The target is a BLUF domain-containing protein from Sphingomonas.

Target sequence: MHQIIYISTARPGITQADVDAVLTSSRANNARDGITGLLISDGTRFLQALEGQRKLVETAYDRIRRDARHRAAVILSSKDISDRQFGSWDMAFGGFGKIRDGGALRDVVDRLVAEVRDPNTRALFSGFTRIARKTAA

Starting nanobody, numbered sequentially along its chain: QVQLQESGGGLVQAGGSLRLSCAASGSLSSYNMVGWYRQAPGKQREFVAISEGGLTLYAGSVKGRFTISRDNAKNTVYLQMNSLEPEDTAVYYCNVYNFNNGYWGQGTQVTVSA

Structure prediction before any mutation:
Amino acid sequence: MHQIIYISTARPGITQADVDAVLTSSRANNARDGITGLLISDGTRFLQALEGQRKLVETAYDRIRRDARHRAAVILSSKDISDRQFGSWDMAFGGFGKIRDGGALRDVVDRLVAEVRDPNTRALFSGFTRIARKTAA
Amino acid sequence: QVQLQESGGGLVQAGGSLRLSCAASGSLSSYNMVGWYRQAPGKQREFVAISEGGLTLYAGSVKGRFTISRDNAKNTVYLQMNSLEPEDTAVYYCNVYNFNNGYWGQGTQVTVSA
Repeated sequence: MHQIIYISTARPGITQADVDAVLTSSRANNARDGITGLLISDGTRFLQALEGQRKLVETAYDRIRRDARHRAAVILSSKDISDRQFGSWDMAFGGFGKIRDGGALRDVVDRLVAEVRDPNTRALFSGFTRIARKTAA
Repeated sequence: QVQLQESGGGLVQAGGSLRLSCAASGSLSSYNMVGWYRQAPGKQREFVAISEGGLTLYAGSVKGRFTISRDNAKNTVYLQMNSLEPEDTAVYYCNVYNFNNGYWGQGTQVTVSA
């Protein structure tokens, strides 16, 4: 089983409609392909973990890398794993609508990664949400 | 286009500190993301730290011990490494990225003895 974690830059002017479209298509594709993970955004950047069969994860990453809603995808981690770190594929977005403070995104993300056993994977997601808190200062 | 050269590596005892430097041959301000990766013998290259705008991320294994920074006036990226452990032994690479292209240095060896 393979895990990819990447970070990317959201296209300027990304909207709630763009986010909703990502959610809809991603849930269907990942459920079909047996991909688990987590996608988060602070309105400026995306961070995602994808876990599953190597070929399907690599295919998903290639599709994502070419998606016009973001650019500059950079792989932070690409490794074989023995056990899934996520029970499903999930998402949490801040910077849109009422969720503008980094504390709210941080709380949601902390719940979503609470049972992630790999401390490096957990630290990436936790660290990402603290940048939203720093930016608000 | 840009050439990156790391320096500051070497042999250090566990608990010690090193500061790595990464000199860029051109304007570092043209690159929105800077980072450090490392590769131990027989292992895949792994993420250490990145910095982009207000974003600073660290691998869990180095958080609280390592600090990434940049000085655009000197066209240099730094990695301050404190409380070094034998598991930190690796070749360390700096990386810069301008949304379209990523550029890597040649690496500097860090060896932490028990």

All structures and binding effects here are computed rather than measured, so they may not hold in the lab.

The first step is Y97H, in the nanobody's CDR3 loop, and the prediction places it level with the starting design, which is our baseline. Tyrosine rests against the target's V74, and histidine does the same, while the binder's E52 picks up a hydrogen bond to target T9. A smaller ring seems able to cover this valine, but it brings no advantage, so Y97 stays.

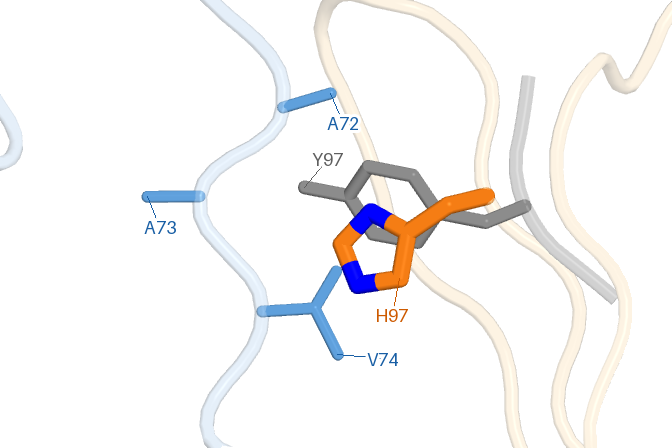
Y97H beside target A72, A73 and V74, with the old side chain in gray, the new one in orange and target residues in blue. These views use one predicted model apiece and draw its polar contacts as dashes; the text goes by what most predictions agree on, which may be fewer bonds.

In the L57T variant, the predicted interaction with the target is much weaker. L57, in CDR2, lies against G127 and F128 on a target helix, and with threonine there the complex has no reliable modelled arrangement. Glycine leaves room on a helix surface for a partner's side chain, and the shorter, more polar threonine probably fills it poorly.

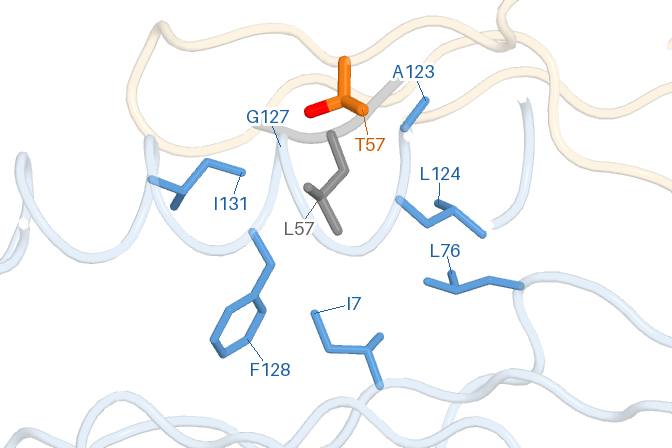
L57T with nearby target residues, including L124, G127 and F128.

Next comes A59Q, also in CDR2, and computed binding is essentially unaffected. Alanine only grazes the target's N120, and the longer glutamine does no more. Elsewhere, binder Q44 comes to rest on target K79, while the backbone of binder G60 loses its hydrogen bond to N120. These changes may offset each other, and the mutation is left behind.

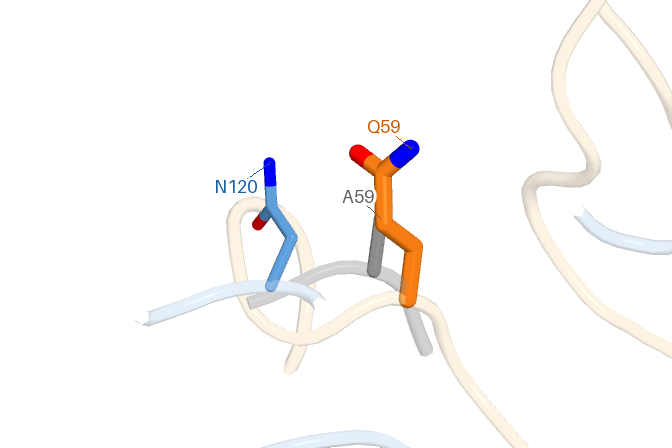
A59Q next to target N120.

So, T56W together with L57H versus the baseline: the variant is predicted to bind far more weakly. Binder T56 only brushes target I131, whereas L57 covers the helix at G127 and F128, and the double mutant cannot be placed with confidence. The effects of the two mutations can't be separated, though the threonine result suggests that losing the leucine could be enough.

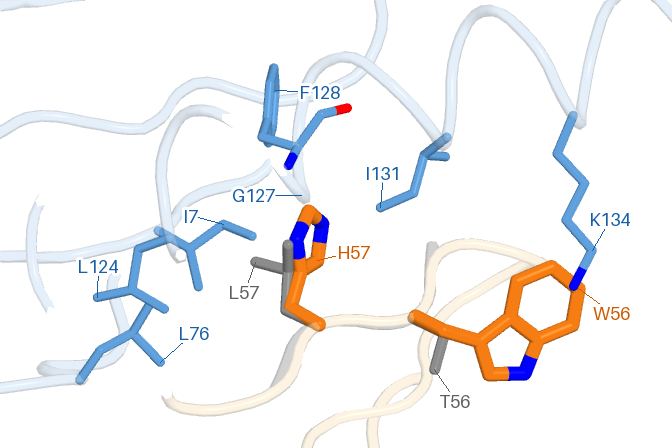
T56W and L57H laid onto the earlier design's pose, near target G127, F128, I131 and K134.

When F99L is applied in CDR3, predicted binding stays about the same. Phenylalanine leans on the target's T9 and R71, while leucine keeps only the R71 contact. Apparently neither the aromatic ring nor its reach to T9 contributes much. With nothing gained, the starting design remains the baseline.

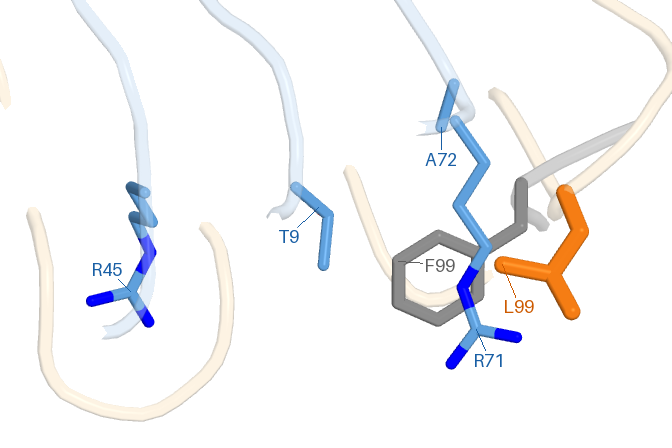
F99L among target T9, R45, R71 and A72.

The expected effect of L57F, judged against the baseline, is a large reduction in binding. Leucine's fit against target G127 and F128 gives way to a complex with no dependable pose. Since phenylalanine is hydrophobic too, greasiness alone doesn't seem to satisfy this spot. The size and branched shape of leucine probably matter as well.

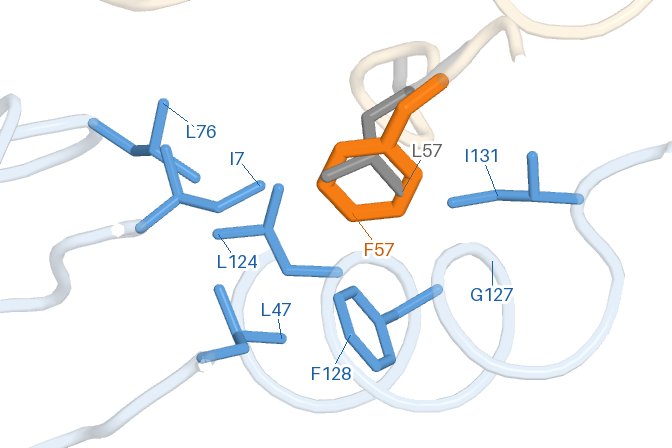
L57F facing target residues that include L124, G127, F128 and I131.

Modelling T56P, in CDR2, places it above the baseline. Where threonine only skims the target's I131, proline packs against it. Binder M33 also gains contact with target A72, binder E52 trades its salt bridge with target R45 for a hydrogen bond to T9, and binder G60 loses its backbone hydrogen bond to target N120. Proline's nonpolar ring suits an isoleucine neighbor, and its restricted backbone may steady the loop. T56P is carried into the new baseline.

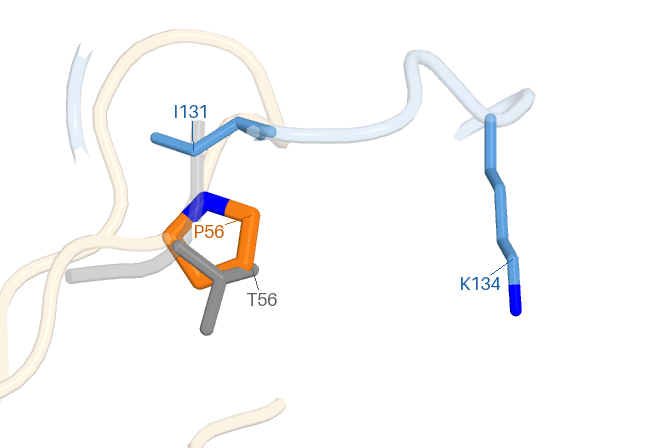
T56P alongside target I131 and K134.

In the N100L variant, the modelled interaction is greatly weakened. N100, in CDR3, has no consistent contact with the target in this baseline, yet leucine leaves the binding pose uncertain. The contacts don't explain this. One possibility is that the loop needs a small polar residue here to hold its shape.

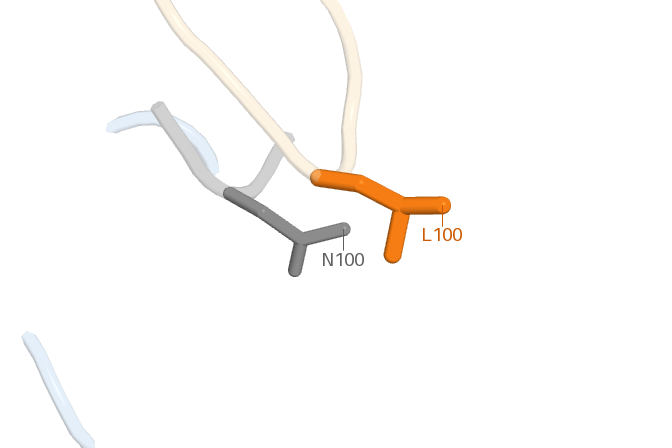
N100L, with no target residue close enough to be drawn.

Here G54E in CDR2 is tried together with N100L, and predicted binding is sharply diminished. Neither original residue touches the target steadily, and the variant finds no trustworthy placement. Because N100L does similar damage alone, this step says little about G54E. The pair is set aside.

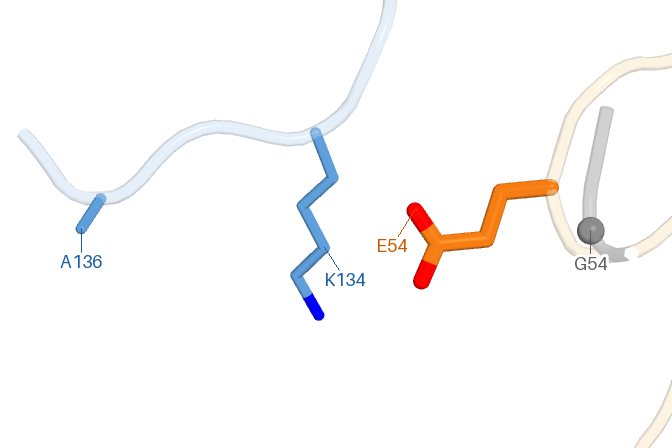
G54E near target K134 and A136.

Now L55F versus the baseline: the variant is expected to bind more weakly. In the current complex, this CDR2 leucine touches the target's R45, I131 and R133, but phenylalanine keeps only R45. Binder E52 regains its salt bridge with R45, while binder N32 loses a hydrogen bond to target T9. The flat, rigid ring seems less able to nestle among these side chains, so L55 stays.

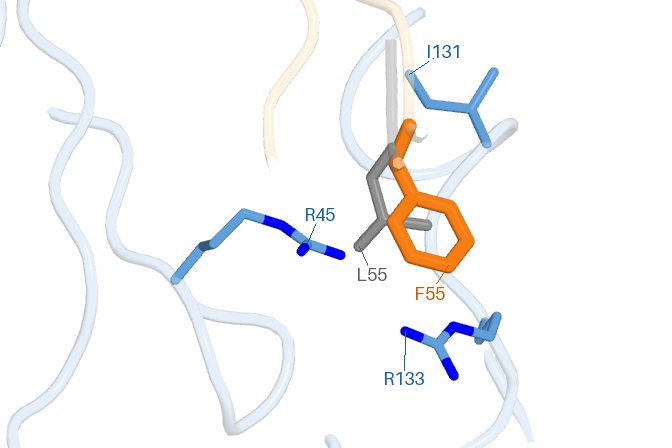
L55F with target R45, I131 and R133.

When Y97R is applied, the predicted hold on the target weakens severely. Tyrosine covers target V74, whereas the arginine variant yields no convincing complex. Histidine is tolerated at this position, which suggests that the valine suits a largely uncharged ring better than a long, flexible, positively charged side chain.

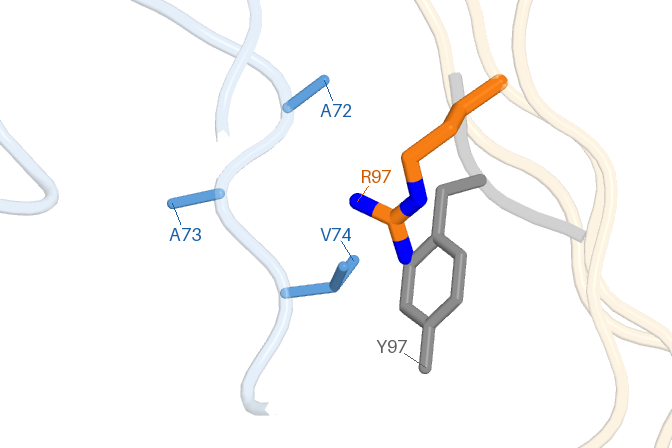
Y97R beside target A72, A73 and V74.

The computed effect of Y97E plus F99Y, relative to the baseline, is a steep drop in binding. The original rings rest on the target, Y97 on V74 and F99 on T9 and R71, and the variant has no well-defined pose. Glutamate is the likelier culprit, since it again puts a charge beside the valine while F99Y only adds a hydroxyl, but neither mutation is tested alone. Both are dropped.

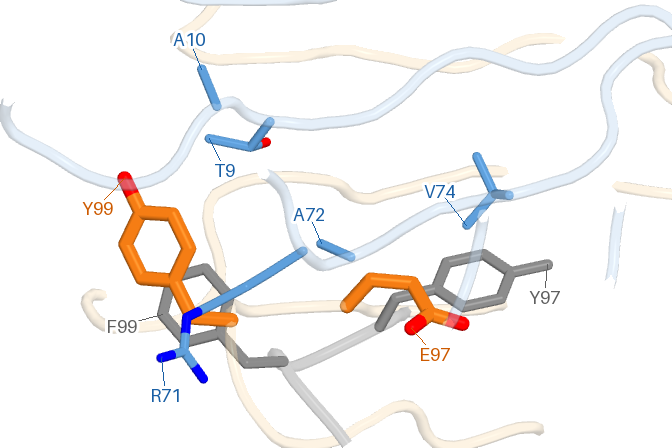
Y97E and F99Y near target T9, R71, A72 and V74.

For M33F, in CDR1, the prediction comes out above the baseline. Phenylalanine sits on the same target residues as methionine: I7, S8, A72 and V74. Next door, binder N32 gives up its hydrogen bond to target T9 and settles against A72. With the partners of position 33 unchanged, the gain may come from a broad, stiff ring covering this mostly nonpolar patch better than a flexible chain does. M33F joins T56P in the baseline.

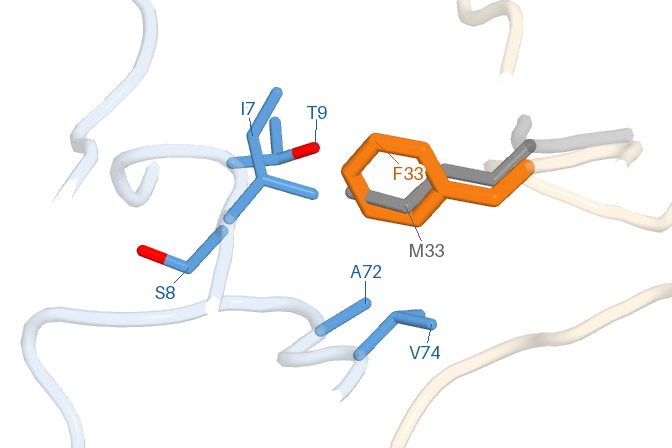
M33F over target I7, S8, T9, A72 and V74.

In the variant combining E52D and G54E, the predicted interaction is strengthened. Beforehand, binder E52 hydrogen bonds to target T9 and lies against R45, while binder G54 makes no lasting contact. Afterward, D52 lets go of T9 but stays against R45 and forms a salt bridge with it, as does E54. The backbone hydrogen bond from binder G60 to target N120 also returns. Arginine's broad charged tip can engage several partners, which plausibly favors an acidic pair in CDR2, although neither mutation can be credited alone. Both are carried forward.

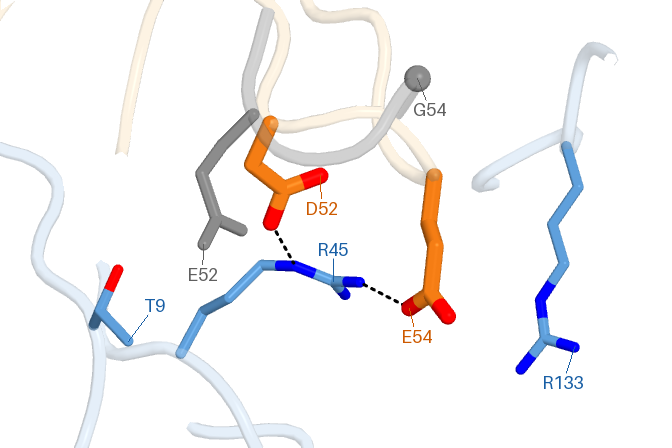
E52D and G54E with target T9, R45 and R133.

This step examines N100S, and modelled binding is about unchanged. In this baseline, asparagine lightly brushes the target's R65 and R71, and serine makes no regular contact at all. Set beside the leucine result on an earlier baseline, this hints that being small and polar matters more here than any particular contact. N100 is retained.

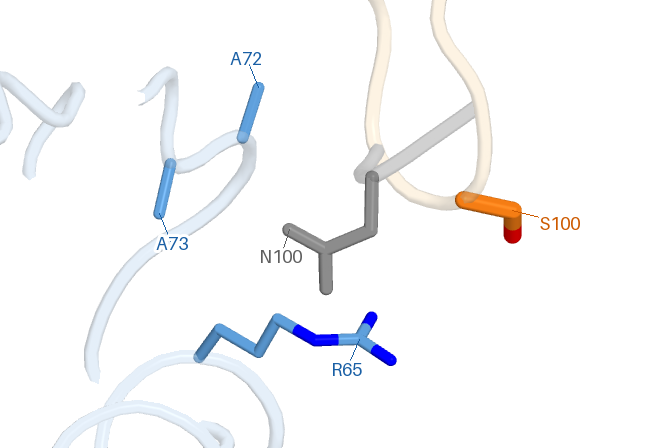
N100S near target R65, A72 and A73.

So, F99D versus the baseline: the variant is predicted to bind tighter. Phenylalanine lies against target R71, with a hydrogen bond joining their backbones, and aspartate replaces those contacts with a salt bridge to the same arginine. Leucine has already suggested that the ring is dispensable, and aspartate appears to go further by answering the arginine's charge. F99D is kept.

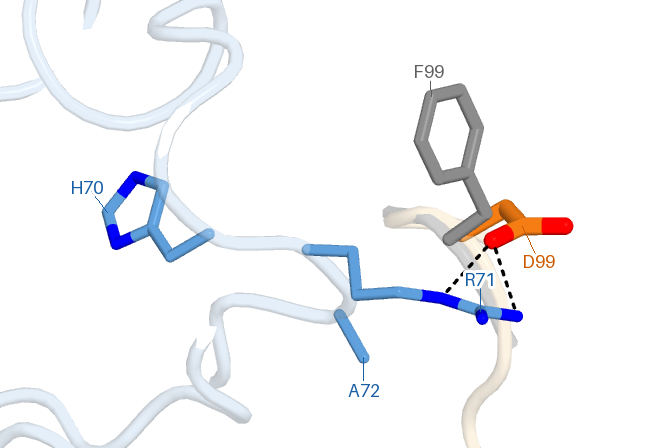
F99D beside target H70, R71 and A72.

The best design overall carries M33F, E52D, G54E, T56P and F99D. It is predicted to bind far better than the starting nanobody, and its interface is modelled with confidence.

Final sequence: QVQLQESGGGLVQAGGSLRLSCAASGSLSSYNFVGWYRQAPGKQREFVAISDGELPLYAGSVKGRFTISRDNAKNTVYLQMNSLEPEDTAVYYCNVYNDNNGYWGQGTQVTVSA

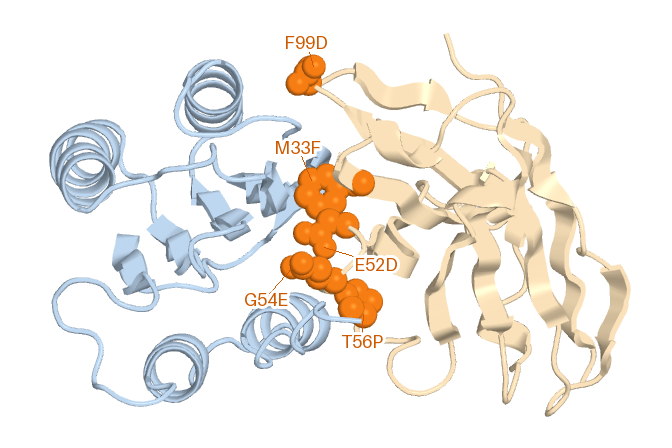
The whole final complex, with the target in pale blue, the binder in pale orange and the side chains that differ from the start as orange spheres.

For this target, the predictions favor a well-fitted hydrophobic center. On the binder, that means phenylalanine at 33 over target I7, S8, A72 and V74, and a ring at 97, either tyrosine or histidine, against V74. Leucine is preferred at 57, where it meets target L124, G127 and F128, and at 55, where it ends up against target R45 and F128. Proline is favored between them, perhaps for loop shape, since its contact with target I131 does not persist in the final model.

The predictions also favor acidic side chains facing the target's arginines, with binder D52 and E54 at R45 and binder D99 at R71. A small polar residue suits binder position 100, where asparagine finishes hydrogen bonded to the backbone of target A72 and A73. Other binder residues support the interface but are never varied: N32 touches target A72, F47 and I50 pack around target L76, Y37 hydrogen bonds to the backbone of target I75, and the G60 backbone bonds to target N120.

What the predictions disfavor is a polar or bulkier replacement for the binder's L57, phenylalanine at 55, leucine at 100, and arginine, or probably any full charge, at 97. Added hydrophobic bulk appears to help only where its shape fits, and added charge where an opposite charge is waiting.